The target is dihydrolipoyl dehydrogenase, a flavoenzyme that reoxidizes lipoyl groups. The site is largely helical, with exposed hydrophobic side chains interspersed with polar and charged ones.

Target sequence: MADASFDVVIVGTGPGGYVAAIRASQLGLKTAVVERERLGGICLNWGCIPTKALLRVSELRHTLGRLGDFGISVGEVSVDIEKVVAYSRGVADQLSRGVAYLMKKNGVAVIQGHARLAGPGALEVTKEGGVAETVRAAHIILATGRAGAGAAGARTRR

Starting design, a 94-residue minibinder: GLSPFDKDLLDRLMELAEKLLEGSENPEEILEEILELMKELIEQMEHPALKKFFQEIYNGFKNAFESRHGEIDHEFVYETVYGIVKFIYYLFFP

Modelled complex:
Amino acid sequence: MADASFDVVIVGTGPGGYVAAIRASQLGLKTAVVERERLGGICLNWGCIPTKALLRVSELRHTLGRLGDFGISVGEVSVDIEKVVAYSRGVADQLSRGVAYLMKKNGVAVIQGHARLAGPGALEVTKEGGVAETVRAAHIILATGRAGAGAAGARTRR
Amino acid sequence: GLSPFDKDLLDRLMELAEKLLEGSENPEEILEEILELMKELIEQMEHPALKKFFQEIYNGFKNAFESRHGEIDHEFVYETVYGIVKFIYYLFFP
Repeated sequence: MADASFDVVIVGTGPGGYVAAIRASQLGLKTAVVERERLGGICLNWGCIPTKALLRVSELRHTLGRLGDFGISVGEVSVDIEKVVAYSRGVADQLSRGVAYLMKKNGVAVIQGHARLAGPGALEVTKEGGVAETVRAAHIILATGRAGAGAAGARTRR
Repeated sequence: GLSPFDKDLLDRLMELAEKLLEGSENPEEILEEILELMKELIEQMEHPALKKFFQEIYNGFKNAFESRHGEIDHEFVYETVYGIVKFIYYLFFP
């Protein structure tokens, strides 16, 4: 049943969002997060984490081309793009599963869908396939899009 | 064969990301141009798995930008653009 009432609902599960959710739950608040895509948000899944993983591969390839400067010879080097992409996705997937574990461990409800403010203390969450549900909360925090930042960027909404 | 990627496009992306990081009077215009150039870069990608991967990154950026009316961490944008540009440069420009 996804129509429960919460003390705090946090929209977005980037680093600021899921950390705030854990803290709220540890303080005894009935807490949920709403995530449209994958736990961990944009940075973890489609931003700096996957691009840093790709960059590491390209830096290795670049270094191989320069090993002669250090007296090391290498033969022909080939790159399997599908495996490069899979490596990057694997890094992101592992961290996303880590966020899922923390939500469960801390008793934070996870609501999958696209959130829209629906008046004071209410969110409308639209799930895959167009089914909409109402989520009620005393406090709604918008934490979308704070990827890569060390500090929480959530804003409280009443 | 020859790289399908336009070096001028990559240079422009880095230029815009650097301007965003240094501070700009209108960062929303810079972010919009970065998104358009990312879309053009993706159109230059020939390998389907690579194209799909970068389309997912683009969609994430576009959604984040639109949902916050341009309030996005500029350092995050710089780091992501830097990673994309360097990845392509190191892998596709021997």

The binder engages the site mainly through its third and fourth helices, with F53 against target P50, L54 and V85, and Y90 against target S58, E59 and H62. All structures and binding changes described here are computational predictions, with no laboratory measurement behind them. Mutations always refer to the binder, and each variant is built on and compared with the current lead, initially the starting design.

## Variant 1

A49->F with L91->E gives a far poorer predicted binder. In the current lead, A49 rests against target E82, and L91 against target R61 and V79. The variant has no reliable modelled placement, so its contacts are unknown. Added bulk at 49 or a charge replacing leucine's hydrophobic packing could be responsible.

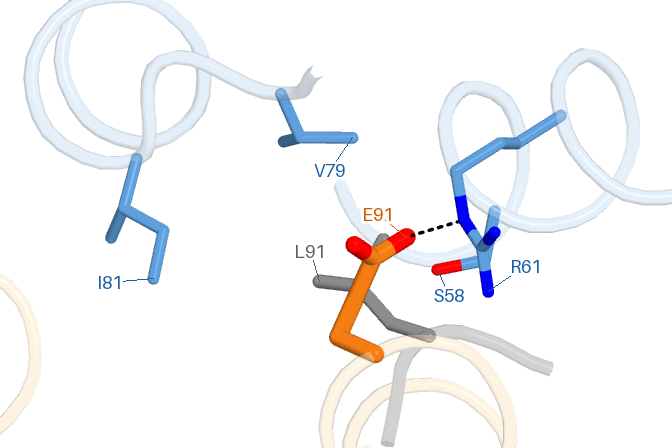
L91->E near target S58, R61, V79 and I81, with the old side chain in gray, the new one in orange and target residues in blue. The close-ups each come from a single predicted structure, whose polar contacts are dashed; the text goes by what most predictions agree on, which may be fewer bonds.

## Variant 2

Predicted affinity is much lower with A49->M, F76->L and F87->Q, and the binder again cannot be placed with confidence. The mutations enlarge residue 49 and remove the rings that cover target C43 and G47 (from F76) and target L54 and V84 (from F87). Lost aromatic packing is a plausible cause, although the effects cannot be separated.

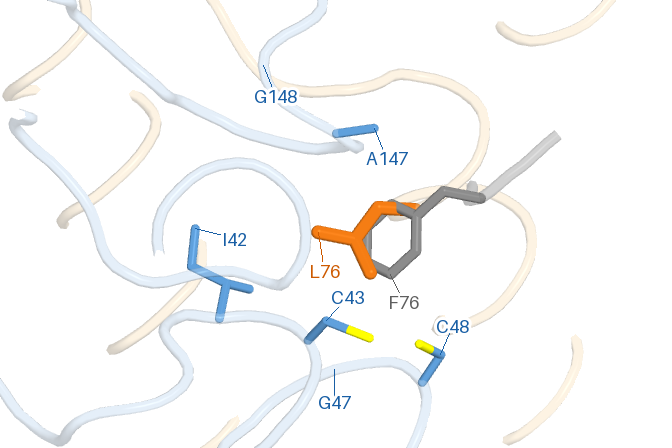
F76->L with target I42, C43, G47, C48, A147 and G148.

## Variant 3

Together, L50->K, E56->Y and K86->R are predicted to be strongly deleterious. The modelled complex is too uncertain to interpret. Lysine puts a charge where L50 meets target I81, and tyrosine cannot reproduce the salt bridge from E56 to target R89. K86->R seems milder, retaining the charge of a residue that only grazes target L55 and S58.

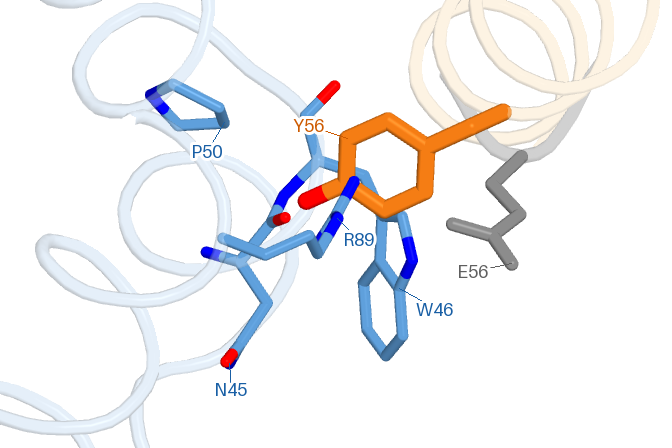
E56->Y, with the variant superposed on the earlier design's pose, beside target N45, W46, P50 and R89.

## Variant 4

The variant carrying G60->A and E71->D ranks higher. G60 hardly reaches target I42, whereas alanine's methyl group packs against target W46. E71 only brushes target R155, but the shorter aspartate lies against target R146 and hydrogen-bonds to its backbone.

These gains apparently outweigh the loss of a hydrogen bond from binder R68 to the target T144 backbone and of packing between binder F87 and target V84. Neither mutation is isolated, and both pass into the current lead.

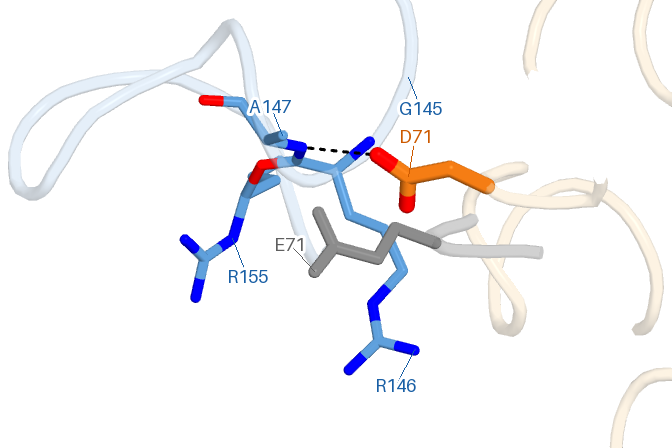
E71->D with target G145, R146, A147 and R155.

## Variant 5

G83->N alone gives higher predicted affinity. Glycine makes only marginal contact with target T51 and L55. Asparagine packs against target T51 and K52 and hydrogen-bonds to T51 and the C48 backbone, suggesting that its short amide fills a gap lined with polar partners. Binder Y82 loses its packing against target L55, but N83 is carried forward.

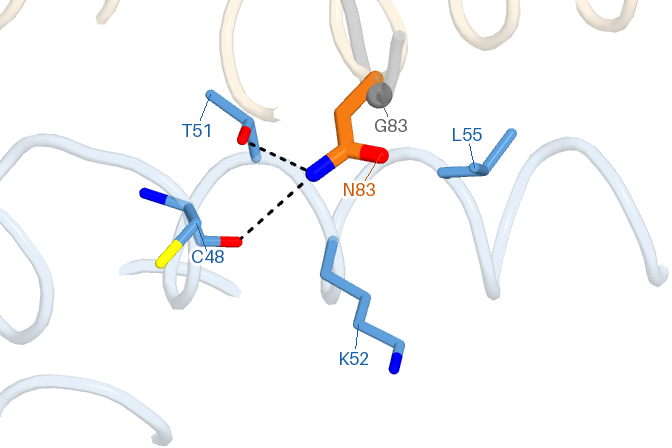
G83->N with target C48, T51, K52 and L55.

## Variant 6

L91->M is predicted to be neutral. Methionine preserves leucine's contacts with target R61 and V79 and extends to V57 and S58. The position seems to accept either flexible or branched hydrophobic side chains, with no benefit from the extra reach. The current lead keeps L91.

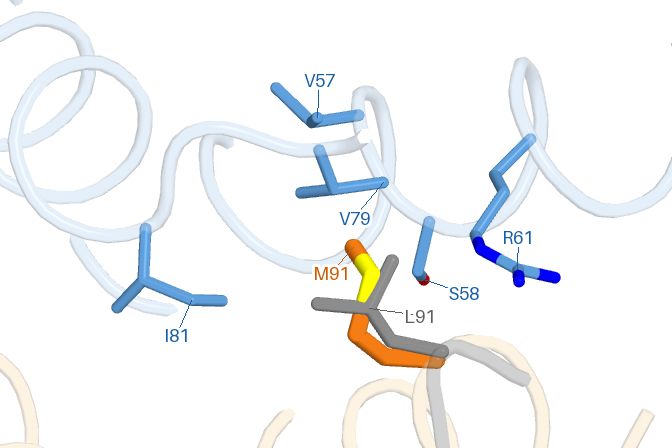
L91->M with target V57, S58, R61, V79 and I81.

## Variant 7

Pairing E22->A with L91->M leaves predicted affinity essentially unchanged. Residue 22, on the binder's first helix, has no persistent target contact in either form. M91 repeats its broader packing and adds a backbone hydrogen bond with target R61, to no evident advantage. Neither mutation is kept.

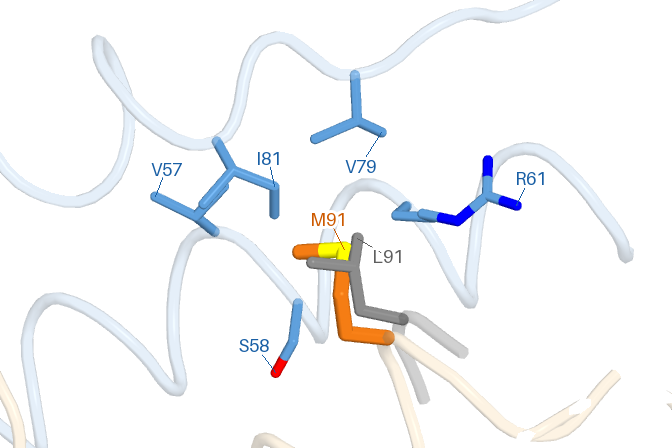
L91->M in the E22->A background, with target V57, S58, R61, V79 and I81.

## Variant 8

With H47->N, the design ranks level with the current lead. Histidine in this binder loop touches target I81 and E82, while the smaller asparagine retains only I81. The contact between residue 47 and target E82 therefore appears dispensable. H47 stays.

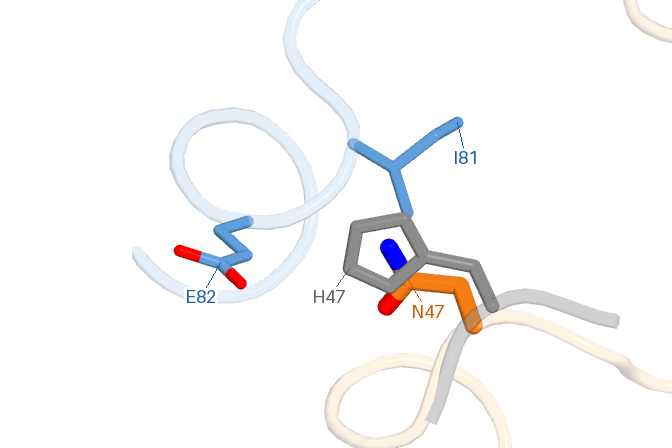
H47->N with target I81 and E82.

## Variant 9

F54->L, R68->K and Y82->W yield a poorer predicted binder. L54 of the binder no longer reaches target L54 as the phenylalanine did, and K68 loses arginine's contact with target G145. W82 packs against target L55, which tyrosine only skimmed, and target R158.

Elsewhere, binder L50 separates from target I81 and binder L91 from target R61. New contacts, including binder F53 with target P50, apparently do not compensate. Shrinking F54 may loosen the hydrophobic interface, but it is not tested alone.

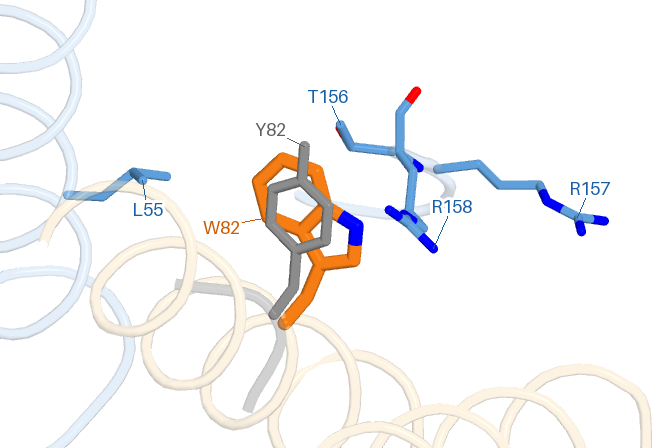
Y82->W with target L55, T156, R157 and R158.

## Variant 10

Predicted affinity holds steady with E79->K and Y90->R. Binder residue 79 remains at the fringe of target C48 with either charge. Arginine at 90 keeps tyrosine's contacts with target S58 and E59 but gives up L55 and H62. New packing of binder F87 against target L55, and of binder L91 against target S58, may offset this. The current lead is unchanged.

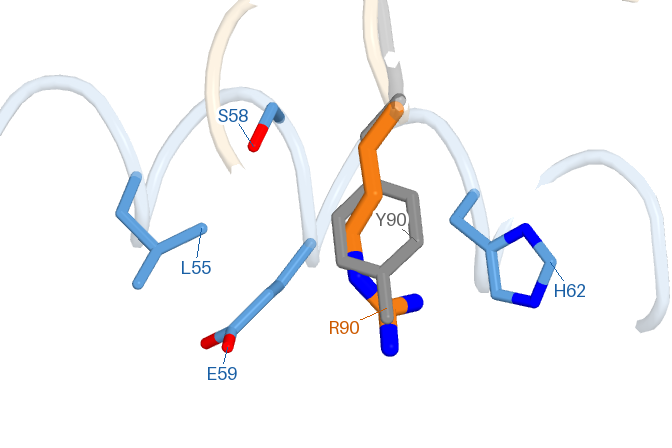
Y90->R with target L55, S58, E59 and H62.

## Variant 11

The combination of H47->L, A49->M and N83->G ranks far lower. L47 retains target I81 but not E82, a loss tolerated in variant 8. M49 adds target V85 to alanine's contact with target E82. G83 forfeits the hydrogen bonds to target C48 and T51 and the packing against T51 and K52.

Undoing the gain of variant 5 probably explains part of the drop. Enlarging residue 49 may also contribute, as in variants 1 and 2.

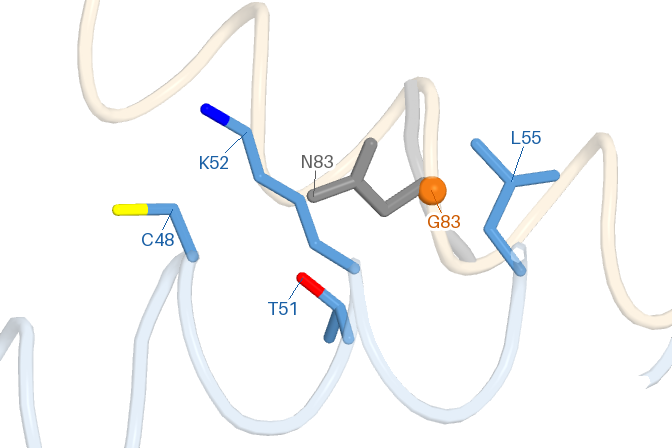
N83->G with target C48, T51, K52 and L55.

## Variant 12

L37->A makes no appreciable difference to predicted affinity. The position lies on the binder's second helix, and neither side chain is in sustained contact with the target. Any effect on the binder's own stability is not established by this result, and L37 is retained.

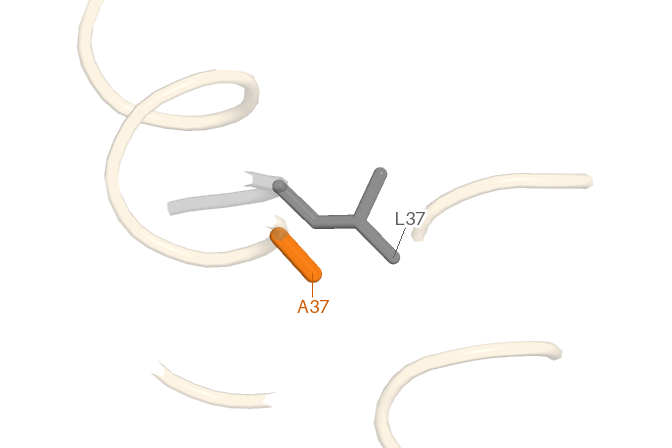
L37->A, with no target residue close enough to be drawn.

## Variant 13

A60->F, Y90->H and L91->R lower predicted affinity sharply. The binder shifts on the target. F60 keeps target W46 but loses I42, which alanine touches in the current lead. H90 holds target S58 and H62 but releases L55 and E59, while R91 leaves target V79 and scarcely meets R61.

Phenylalanine may be too large for position 60, and arginine at 91 could be repelled by target R61. The shift makes it hard to assign the loss to any one mutation.

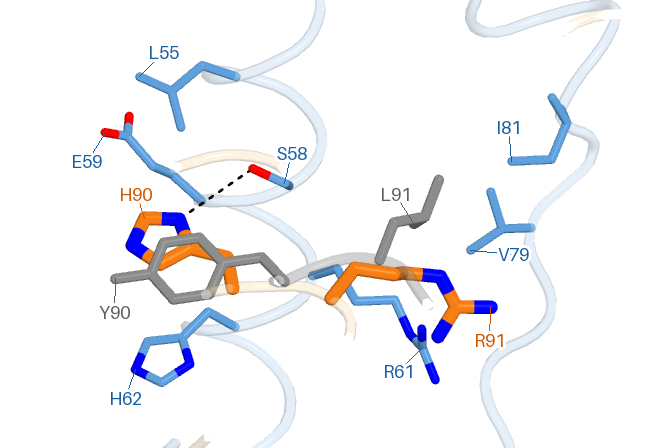
L91->R and Y90->H with target L55, S58, E59, R61, H62, V79 and I81.

## Variant 14

S3->E, I57->T and R68->N produce a better predicted binder. Residue 3 stays clear of the target. In the current lead, I57 only grazes target W46 and T51, whereas threonine packs against W46 and hydrogen-bonds to its backbone. N68 gives up arginine's packing against target G145 and lies just within reach of T144 and G145.

Binder F53, F61 and F87 gain contacts with target P50, G47 and L55, respectively, while binder A60 and F76 lose some of theirs. The threonine hydroxyl is the likeliest source of the improvement, though this is an inference. All three mutations enter the current lead.

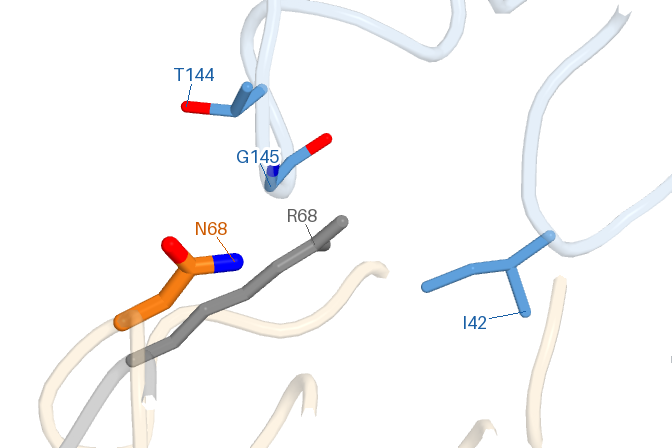
R68->N with target I42, T144 and G145.

## Variant 15

A64->D with L91->M has a neutral predicted effect. Aspartate packs against target I42, which alanine hardly reaches, although a carboxylate is a poor match for that nonpolar side chain. M91 again adds target V57 and S58. Binder D71 gains a backbone-to-backbone hydrogen bond with target R146, and binder F87 loses target L55. Neither mutation is adopted.

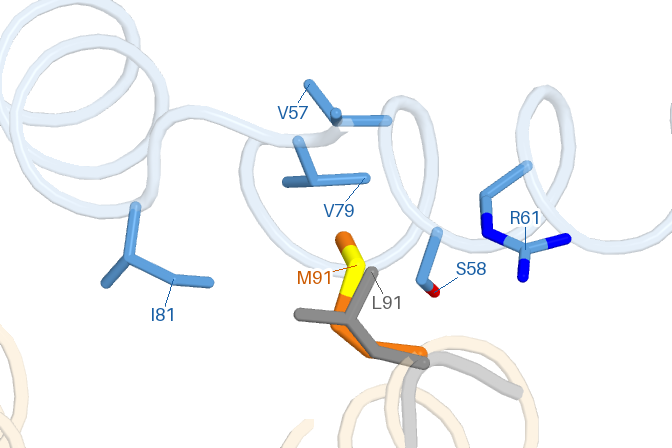
L91->M in the A64->D background, with target V57, S58, R61, V79 and I81.

## Variant 16

F92->Y ranks about the same as the current lead. Both rings sit at the edge of the interface, in slight contact with target I81, and the added hydroxyl finds no target partner. F92 remains.

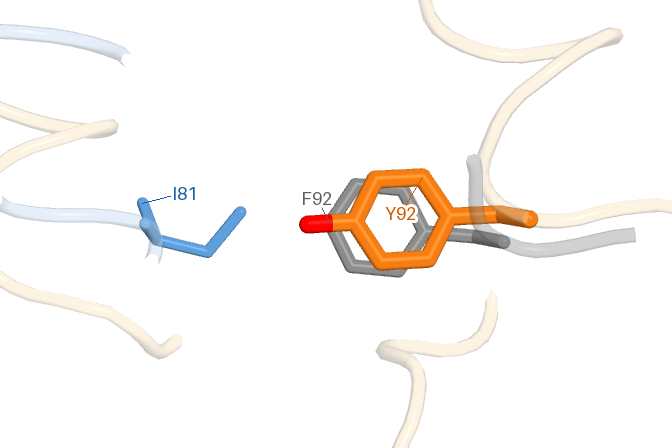
F92->Y with target I81.

## Variant 17

E22->A and S67->A give a comparable predicted binder. Residue 22 again makes no lasting target contact, and residue 67 only brushes target R36 with or without its hydroxyl, which therefore seems to contribute little. Neither mutation is carried forward.

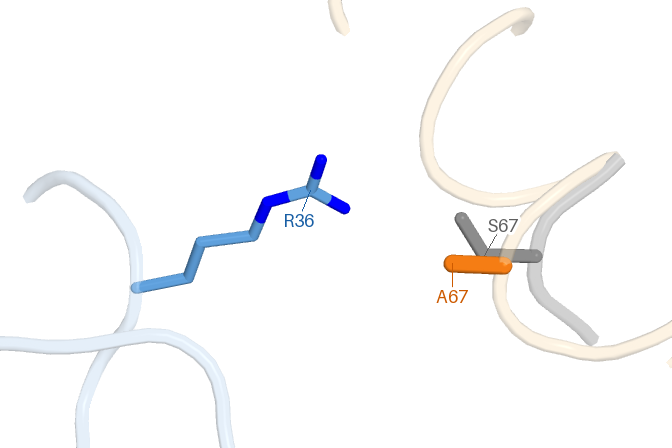
S67->A with target R36.

## Final design and target preferences

The best design is variant 14, which carries S3->E, I57->T, G60->A, R68->N, E71->D and G83->N. It ranks far higher than the starting design, and its interface is predicted with confidence.

Final sequence: GLEPFDKDLLDRLMELAEKLLEGSENPEEILEEILELMKELIEQMEHPALKKFFQETYNAFKNAFESNHGDIDHEFVYETVYNIVKFIYYLFFP

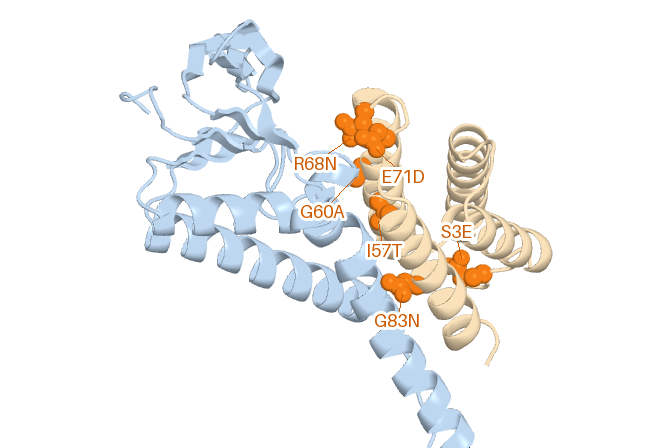
The whole final complex, with the target in pale blue, the binder in pale orange and side chains that differ from the start as orange spheres.

The predictions favor broad hydrophobic coverage of the target helices. Binder F53, F54 and F87 converge on target L54, binder F61 and F76 cover the region of target I42, C43, G47 and C48, and binder L50 meets target I81. Position 91 suits leucine or methionine against target R61 and V79.

Within this surface, the predictions favor short polar side chains that reach the target backbone. The clearest case is binder N83, bonded to target C48 and T51. Binder T57 and A60 against target W46, and binder D71 against target R146, are supported only in combination with other mutations. In the final model, binder E56 and D71 form salt bridges with target R89 and R146, respectively.

Glycine at binder position 83 is disfavored. Bulk at 49 or 60, charge at 50 or 91, and replacement of E56, F54, F76 or F87 are also best avoided, although each appears only in poorer predicted binders with several mutations. Additional contacts do not by themselves raise predicted affinity, and the changes tried at peripheral binder positions 22, 37, 67 and 92 leave it about the same.